# Substitutions in a minibinder against a phage nuclease domain

The target is the Phage-Barnase-EndoU-ColicinE5/D-RelE like nuclease 4 domain-containing protein.

Target sequence: MELRDLVEDYREKFVGKSCQVSTNYKNLSQIVVSFQTTDLHHLLGLHKLTNDYASKTIEQIIVGTFIIENFKGNSNFREVKERISLYPFIIDIFIHQATDYCVIRKDLSRNTMNLDLIFFEGNKREVTVLGLRRSKEGIYRLVTLHRSLAKKYARVRKTKITQIKWL

Starting binder sequence: GESEYAALVRRTRKLAKRLLREARRRFAESGISNEEFLENFRHFYIEQFTEDEAPVFHEVIEEEADQ

The two are predicted to dock like this:
């Protein structure tokens, strides 16, 4: 999937909508996730390729003046390309509802990104991770999408997702 | 006198606030919301902070969000 196509798909399927995630943890029985186009900037690591703010970079992608291949020489180029390839995981979580477990903040270690919730899935070697952060108003936003070693999450306490409902 | 943790907090806050001022000047004419600015700022600079510094960095950002 090309970057512009990804941005348009996210705008069509997610932006302006909200999703309710229910879990079996009583203090997080229901959470609300909101989606904005600017989420994609840090989800895909575009902030690592340019010093421009999210809404500017996203507009440049839409109009065709931001061309990812111009950054082949950047040390972060490969990581950004990888994150673009992981976008289907977001579809799997919220559209297909194919993920049964999450990890809540209290069970995260070494949480330098200050995440409140993660989803992860993969095989014995590596997993795809989607990280979310809660605002002070209580709304969760998508923050990071990346690949990680499966060992990092092998012994982490998991919380069961009981329902995902579009609002 | 000053503990190692207190020195870490003071040093981290000083750096984070300096970076914030520089970033605000750079994007002064952008017209973006404070929310968008601070989220961009967080992602631009979080990797410059160690695991022990990261909570302090996030606290500075939350203080700016409350103003």
């Amino acid at each position: 999937m090309e970057l512009r196509d990804l941005v348009e798909d996210y705008r069509e399927k997610f932006v302006g909508k909200s999703c309710q995630v229910s879990t079996n943890y009583k203090n997080l029985s229901q959470i609300v996730v909101s989606f904005q186009t600017t989420d994609l900037h840090h989800l895909l690591g575009l902030h690592k390729l340019t010093n421009d703010y999210a809404s500017k970079t996203i507009e440049q992608i839409i109009v065709g003046t931001f061309i990812i291949e111009n950054f082949k020489g950047n040390s972060n180029f490969r990581e950004v390309k990888e994150r673009i390839s992981l976008y289907p995981f977001i579809i799997d979580i919220f559209i297909h509802q194919a993920t049964d477990y999450c990890v809540i903040r209290k069970d995260l270690s070494r949480n330098t990104m200050n995440l409140d919730l993660i989803f992860f899935e993969g095989n014995k070697r590596e997993v795809t991770v989607l990280g979310l952060r809660r605002s002070k108003e209580g709304i969760y936003r998508l923050v990071t999408l990346h690949r990680s070693l499966a060992k990092k999450y092998a012994r982490v306490r998991k919380t069961k997702i009981t329902q995902i409902k579009w609002l | 006198g000053e503990s190692e943790y207190a020195a870490l907090v003071r040093r981290t806050r000083k750096l984070a606030k300096r970076l914030l001022r520089e970033a605000r000047r750079r994007f002064a004419e952008s017209g973006i919301s404070n929310e968008e600015f601070l989220e961009n700022f967080r992602h631009f600079y979080i990797e410059q902070f160690t695991e022990d510094e990261a909570p302090v960095f996030h606290e500075v950002i939350e203080e700016e969000a409350d103003q």

Every structure and binding effect described here is computed, not measured.

## Variant 1

Binder H58, in helix 3, hydrogen-bonds to the backbone of target T112 and packs against M113 and N114. What does H58Y do to the template, the best design so far?

Prediction: Affinity is expected to fall sharply, and no reliable pose emerges. Tyrosine is longer and lacks histidine's ring nitrogens, so it probably cannot make the same backbone bond. The starting design remains the template.

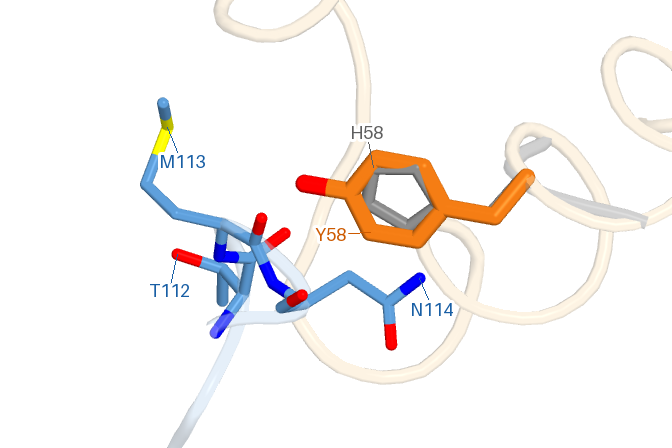
H58Y overlaid on the template's pose near target T112, M113 and N114, with the old side chain gray, the new one orange and target residues blue. In every panel, a dashed line is a polar contact in that particular model; a bond that most other predictions lack is treated as absent in the text.

## Variant 2

Binder E47, in helix 2, forms a salt bridge with target K48. What happens when E47D shortens it?

Prediction: The variant scores level with the template and is not adopted. D47 makes no lasting contact with the target, so the direct bridge seems dispensable, at least while the negative charge stays.

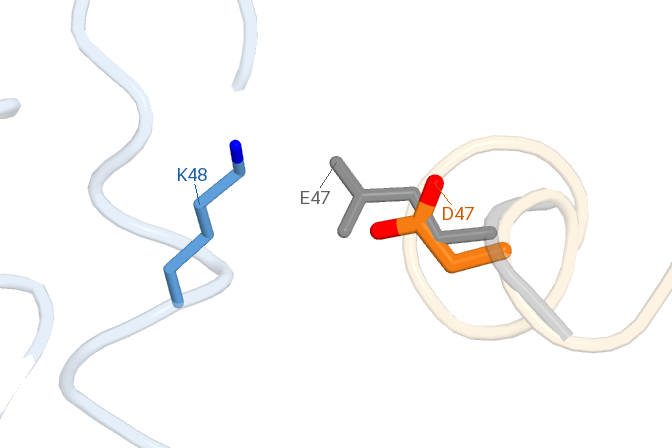
E47D beside target K48.

## Variant 3

Binder loop residue I32 rests against target Y53, while H58 meets target T112, M113 and N114. How does I32Y fare together with H58Y?

Prediction: The pair scores far below the template, with no dependable binding position. H58Y was already very damaging alone, so this says little about I32Y. Neither is kept.

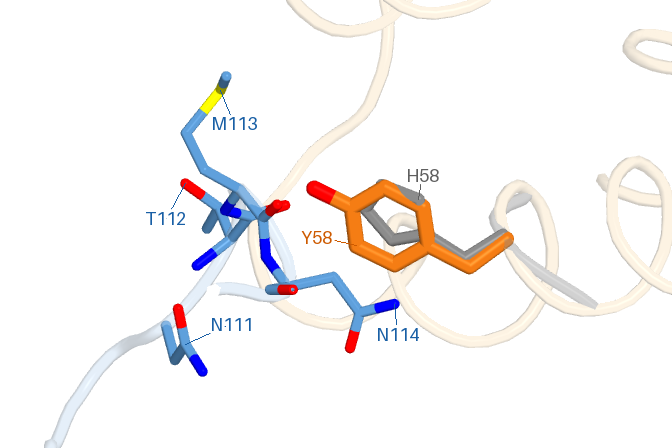
H58Y overlaid on the template's pose, with target N111, T112, M113 and N114.

## Variant 4

Binder F27, in helix 1, packs against target Y53, and E36, in helix 2, hydrogen-bonds to both the side chain and backbone of target S55. Can F27H and E36H stand in for them?

Prediction: This is expected to be a much weaker binder, and its placement is uncertain. Histidine is more polar than phenylalanine and lacks glutamate's carboxylate, so either contact could suffer. The template stays.

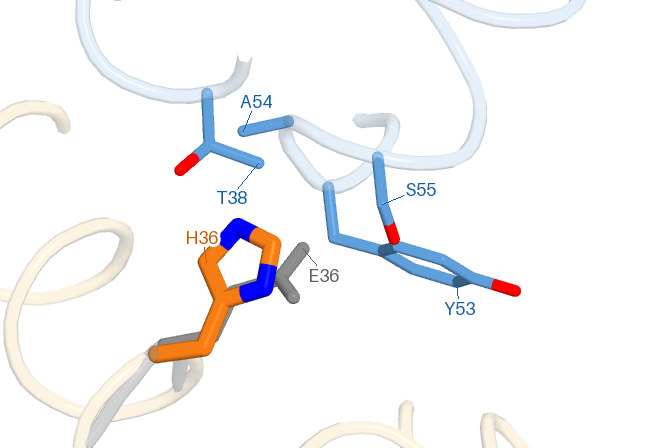
E36H overlaid on the template's pose, with target T38, Y53, A54 and S55.

## Variant 5

Binder A54, in helix 3, sits against target T112. What is the effect of A54N?

Prediction: Predicted affinity falls, and the substitution is dropped. N54 only grazes target T112, and binder E51 loses its packing against that same threonine. A larger, polar side chain probably disturbs a close fit that suits alanine's methyl group.

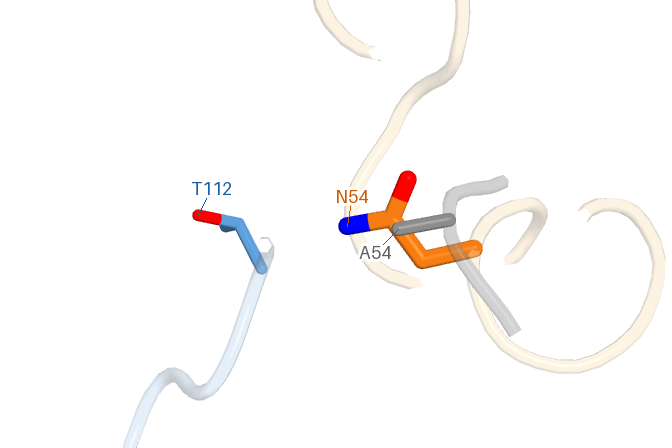
A54N next to target T112.

## Variant 6

Binder E36 hydrogen-bonds to target S55. How does E36D, with the same charge, compare?

Prediction: It scores far below the template and is discarded. No trustworthy pose is found. Aspartate is one methylene shorter and may fail to reach the serine, which suggests that charge alone is insufficient here.

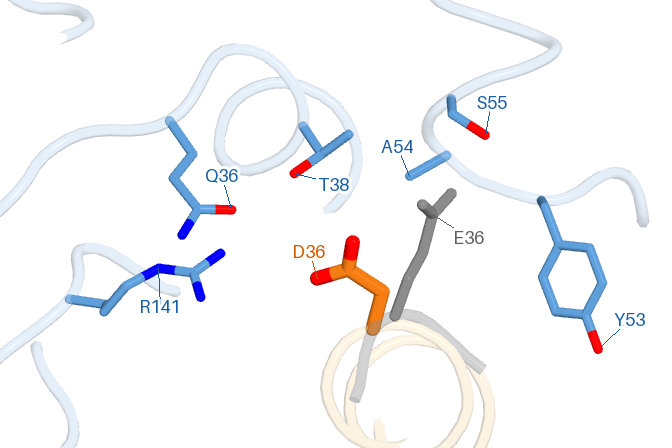
E36D among target Q36, T38, Y53, A54, S55 and R141.

## Variant 7

Binder E47 pairs with target K48, and binder A54 touches target T112. What follows from combining E47Q and A54P?

Prediction: A steep drop in predicted affinity leaves the template in place, and the complex cannot be modelled with confidence. Glutamine removes a charge and proline may distort helix 3, but this variant cannot separate the two effects.

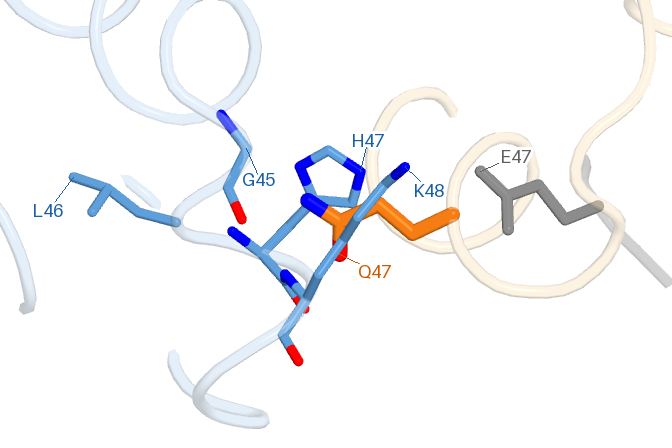
E47Q overlaid on the template's pose, with target G45, L46, H47 and K48.

## Variant 8

Binder F27 lies against target Y53, and D66, in helix 3, forms a salt bridge with target K136. What do F27E and D66E do?

Prediction: The variant is expected to be a far weaker binder, has no reliable pose and is set aside. D66E preserves the charge, whereas F27E replaces aromatic packing with a carboxylate. That makes F27E the likelier cause, though it is not tested alone.

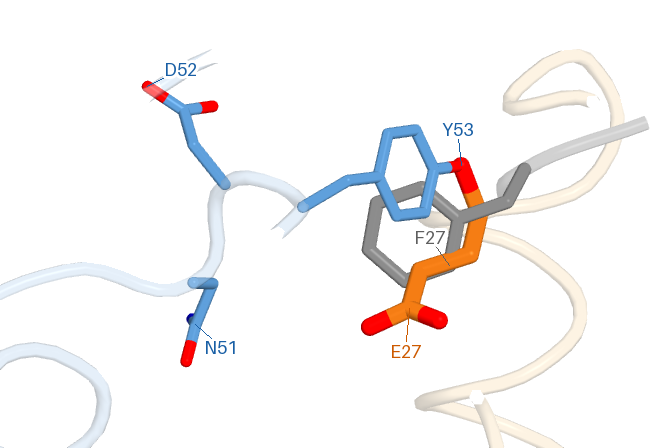
F27E near target N51, D52 and Y53.

## Variant 9

Binder F27 contacts target Y53, and E39, in helix 2, makes a salt bridge with target R133. How do F27L and E39K fare?

Prediction: Together they score well below the template, a large loss that leaves the pose unresolved. Lysine would face a like charge in target R133, and leucine offers target Y53 no ring. Either may contribute, and neither is carried forward.

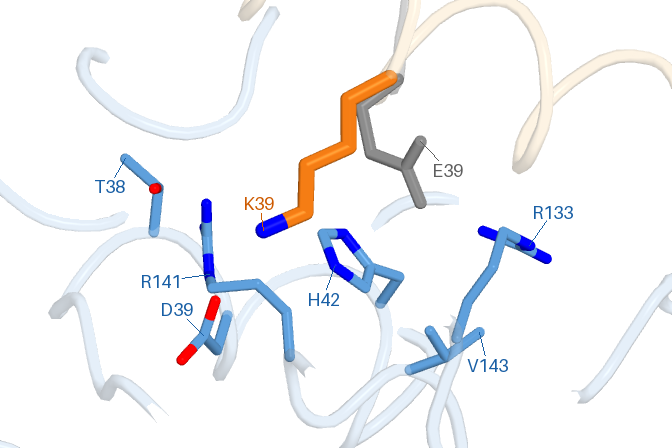
E39K overlaid on the template's pose, with target T38, D39, H42, R133, R141 and V143.

## Variant 10

Binder E47 bridges to target K48. What does E47Q do by itself?

Prediction: Predicted affinity plunges, no convincing pose remains, and E47 stays. Since aspartate was tolerated without a steady bridge, negative charge near target K48 appears to matter more than the direct contact. This substitution could also account for the loss in variant 7.

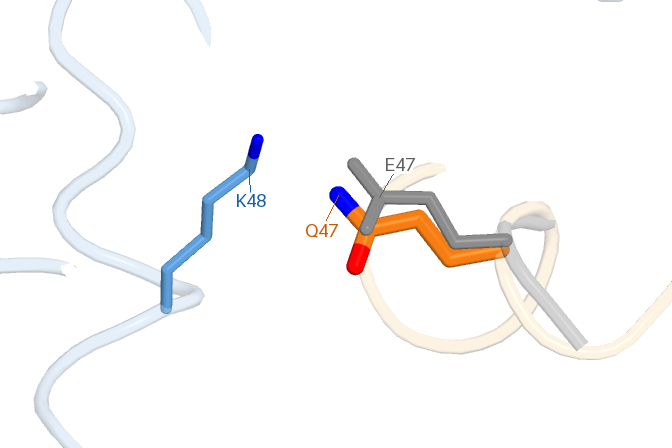
E47Q overlaid on the template's pose beside target K48.

## Variant 11

In binder helix 2, R42 packs against target R133 despite their like charges, and I46 packs against target M113. What comes of R42D with I46Y?

Prediction: The pair scores far below the template and is rejected, with no settled binding position. Aspartate should complement an arginine, so charge alone does not explain this. Lost arginine packing or crowding by the tyrosine may be responsible.

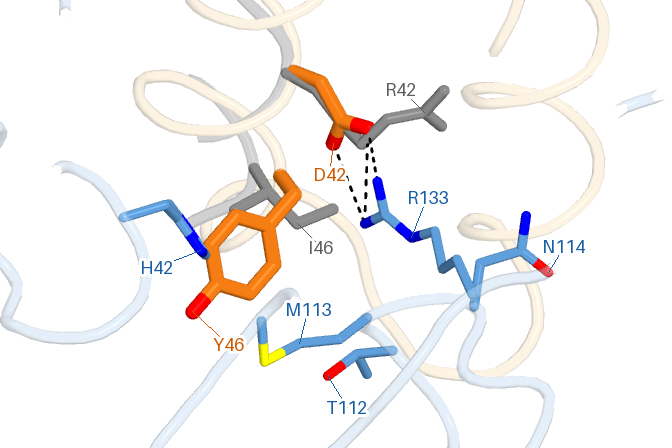
I46Y and R42D with target H42, T112, M113, N114 and R133.

## Variant 12

Binder E35, in helix 2, forms a salt bridge with target R141, as binder D66 does with target K136. What is the effect of E35P plus D66K?

Prediction: A much weaker binder is expected, and its pose is unreliable. Both substitutions remove an acidic partner, and K66 may also repel target K136, though their separate costs are unknown. The template is unchanged.

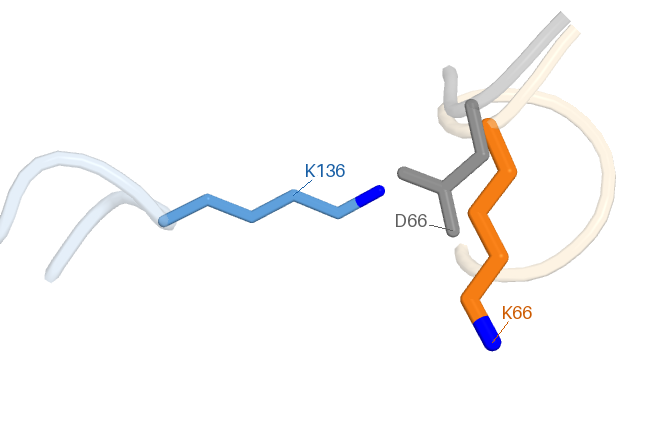
D66K beside target K136.

## Variant 13

Binder N40, in helix 2, hydrogen-bonds to target H41 and the backbone of target A54, and packs against target Y53. What does N40D do?

Prediction: Predicted affinity rises, and this variant becomes the template. D40 keeps those contacts, adds a hydrogen bond to target H42 and packs against target A54. Elsewhere, binder D66 gains packing against target K136. A carboxylate is a strong hydrogen-bond acceptor, which probably suits the neighboring histidines while preserving asparagine's shape.

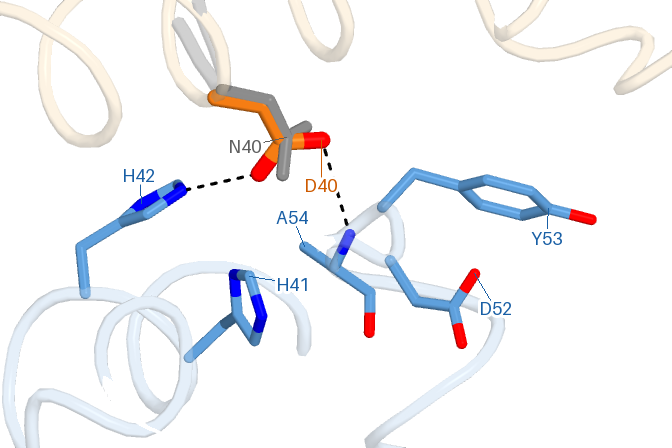
N40D with target H41, H42, D52, Y53 and A54.

## Variant 14

In the new template, binder E39 packs against target H42 and bridges to target R133. How does E39Q compare?

Prediction: It scores below the template and is not kept. Q39 still lies against target H42, but the salt bridge is gone. Because the two side chains are similar in size, the missing charge is the likely reason.

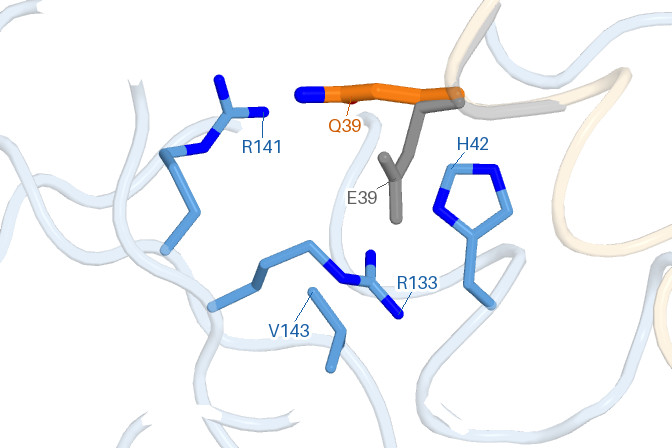
E39Q with target H42, R133, R141 and V143.

## Variant 15

Binder I46 packs against target M113, while E62, in helix 3, only brushes target K136. What happens with I46V and E62M?

Prediction: Predicted affinity is essentially unchanged, so the template stands. V46 still meets target M113, and M62 has no persistent target contact. A smaller hydrophobic side chain seems adequate at position 46, and position 62 appears peripheral.

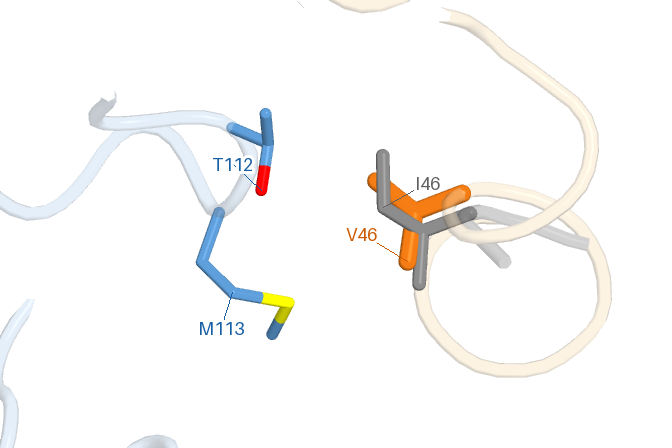
I46V near target T112 and M113.

## Variant 16

Binder E39 contacts target H42 and R133, and binder I46 contacts target M113. What do E39S and I46E do together?

Prediction: This is expected to be a far weaker binder, with no credible pose, and both are dropped. Serine gives up a charge that mattered in variant 14, and glutamate brings one to a hydrophobic contact. Both could plausibly hurt.

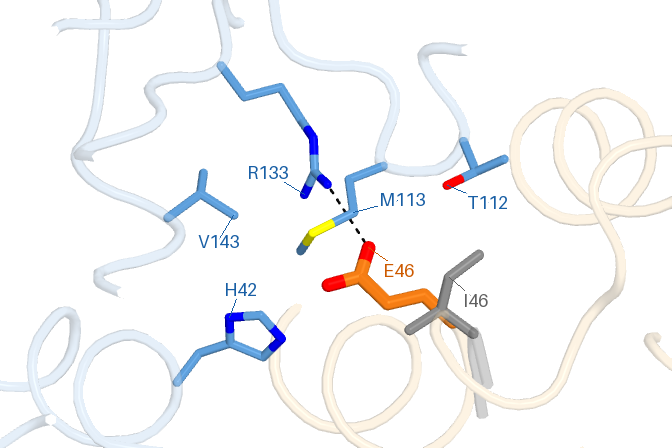
I46E with target H42, T112, M113, R133 and V143.

## Variant 17

Binder L15, in helix 1, has no regular target contact, while F44, in helix 2, packs against target H47, N51 and D52. How do L15Q and F44M fare?

Prediction: The pair scores above the template and replaces it. Q15 also makes no lasting target contact, M44 only lightly touches the same target residues, and binder D40 loses its hydrogen bond to target H41. These contacts do not explain the gain, and neither substitution can be credited alone.

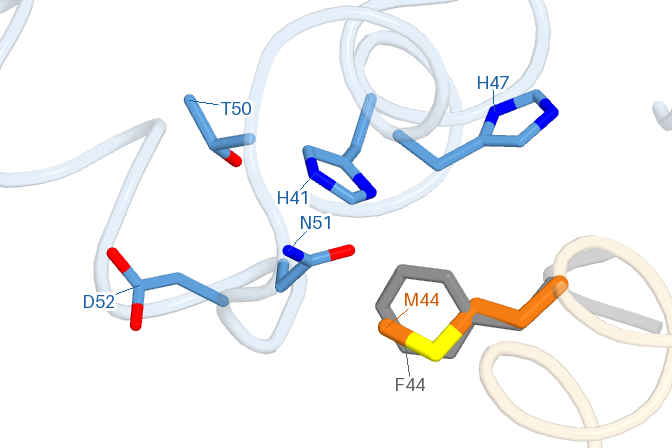
F44M with target H41, H47, T50, N51 and D52.

## What the predictions favor

Variant 17 is the best design overall, carrying L15Q, N40D and F44M. It has a confidently modelled interface and is expected to be a much stronger binder than the starting design.

Final binder sequence: GESEYAALVRRTRKQAKRLLREARRRFAESGISNEEFLEDFRHMYIEQFTEDEAPVFHEVIEEEADQ

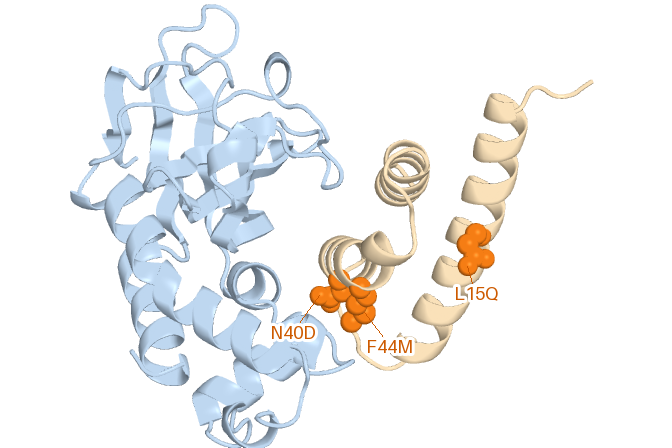
The final complex, with the target pale blue, the binder pale orange and side chains that differ from the start as orange spheres.

The predictions favor an acidic face on binder helix 2. The best evidence is for aspartate at 40, beside target H42; full-length glutamate at 36, reaching target S55; glutamate at 39, paired with target R133; and either acid at 47, near target K48. Binder E35 and D66 also pair with target R141 and K136, but neither is tested alone.

Around these charges, the models favor close packing. Binder F27, S30 and I32 gather around target Y53, and binder H43 lies against target H42, H47 and V143, although their individual contributions are unknown. The target's T112–N114 loop appears to suit histidine at binder position 58, a small side chain at 54, and isoleucine or valine at 46. Position 44 does not need an aromatic ring, at least alongside Q15.

The clearest things to avoid are neutralizing binder position 39 or 47, shortening E36, and placing asparagine at 54 or tyrosine at 58. Proline in the helices, lysine facing the target's basic residues, and replacements for F27 also merit caution, though they score poorly only in variants with a second substitution.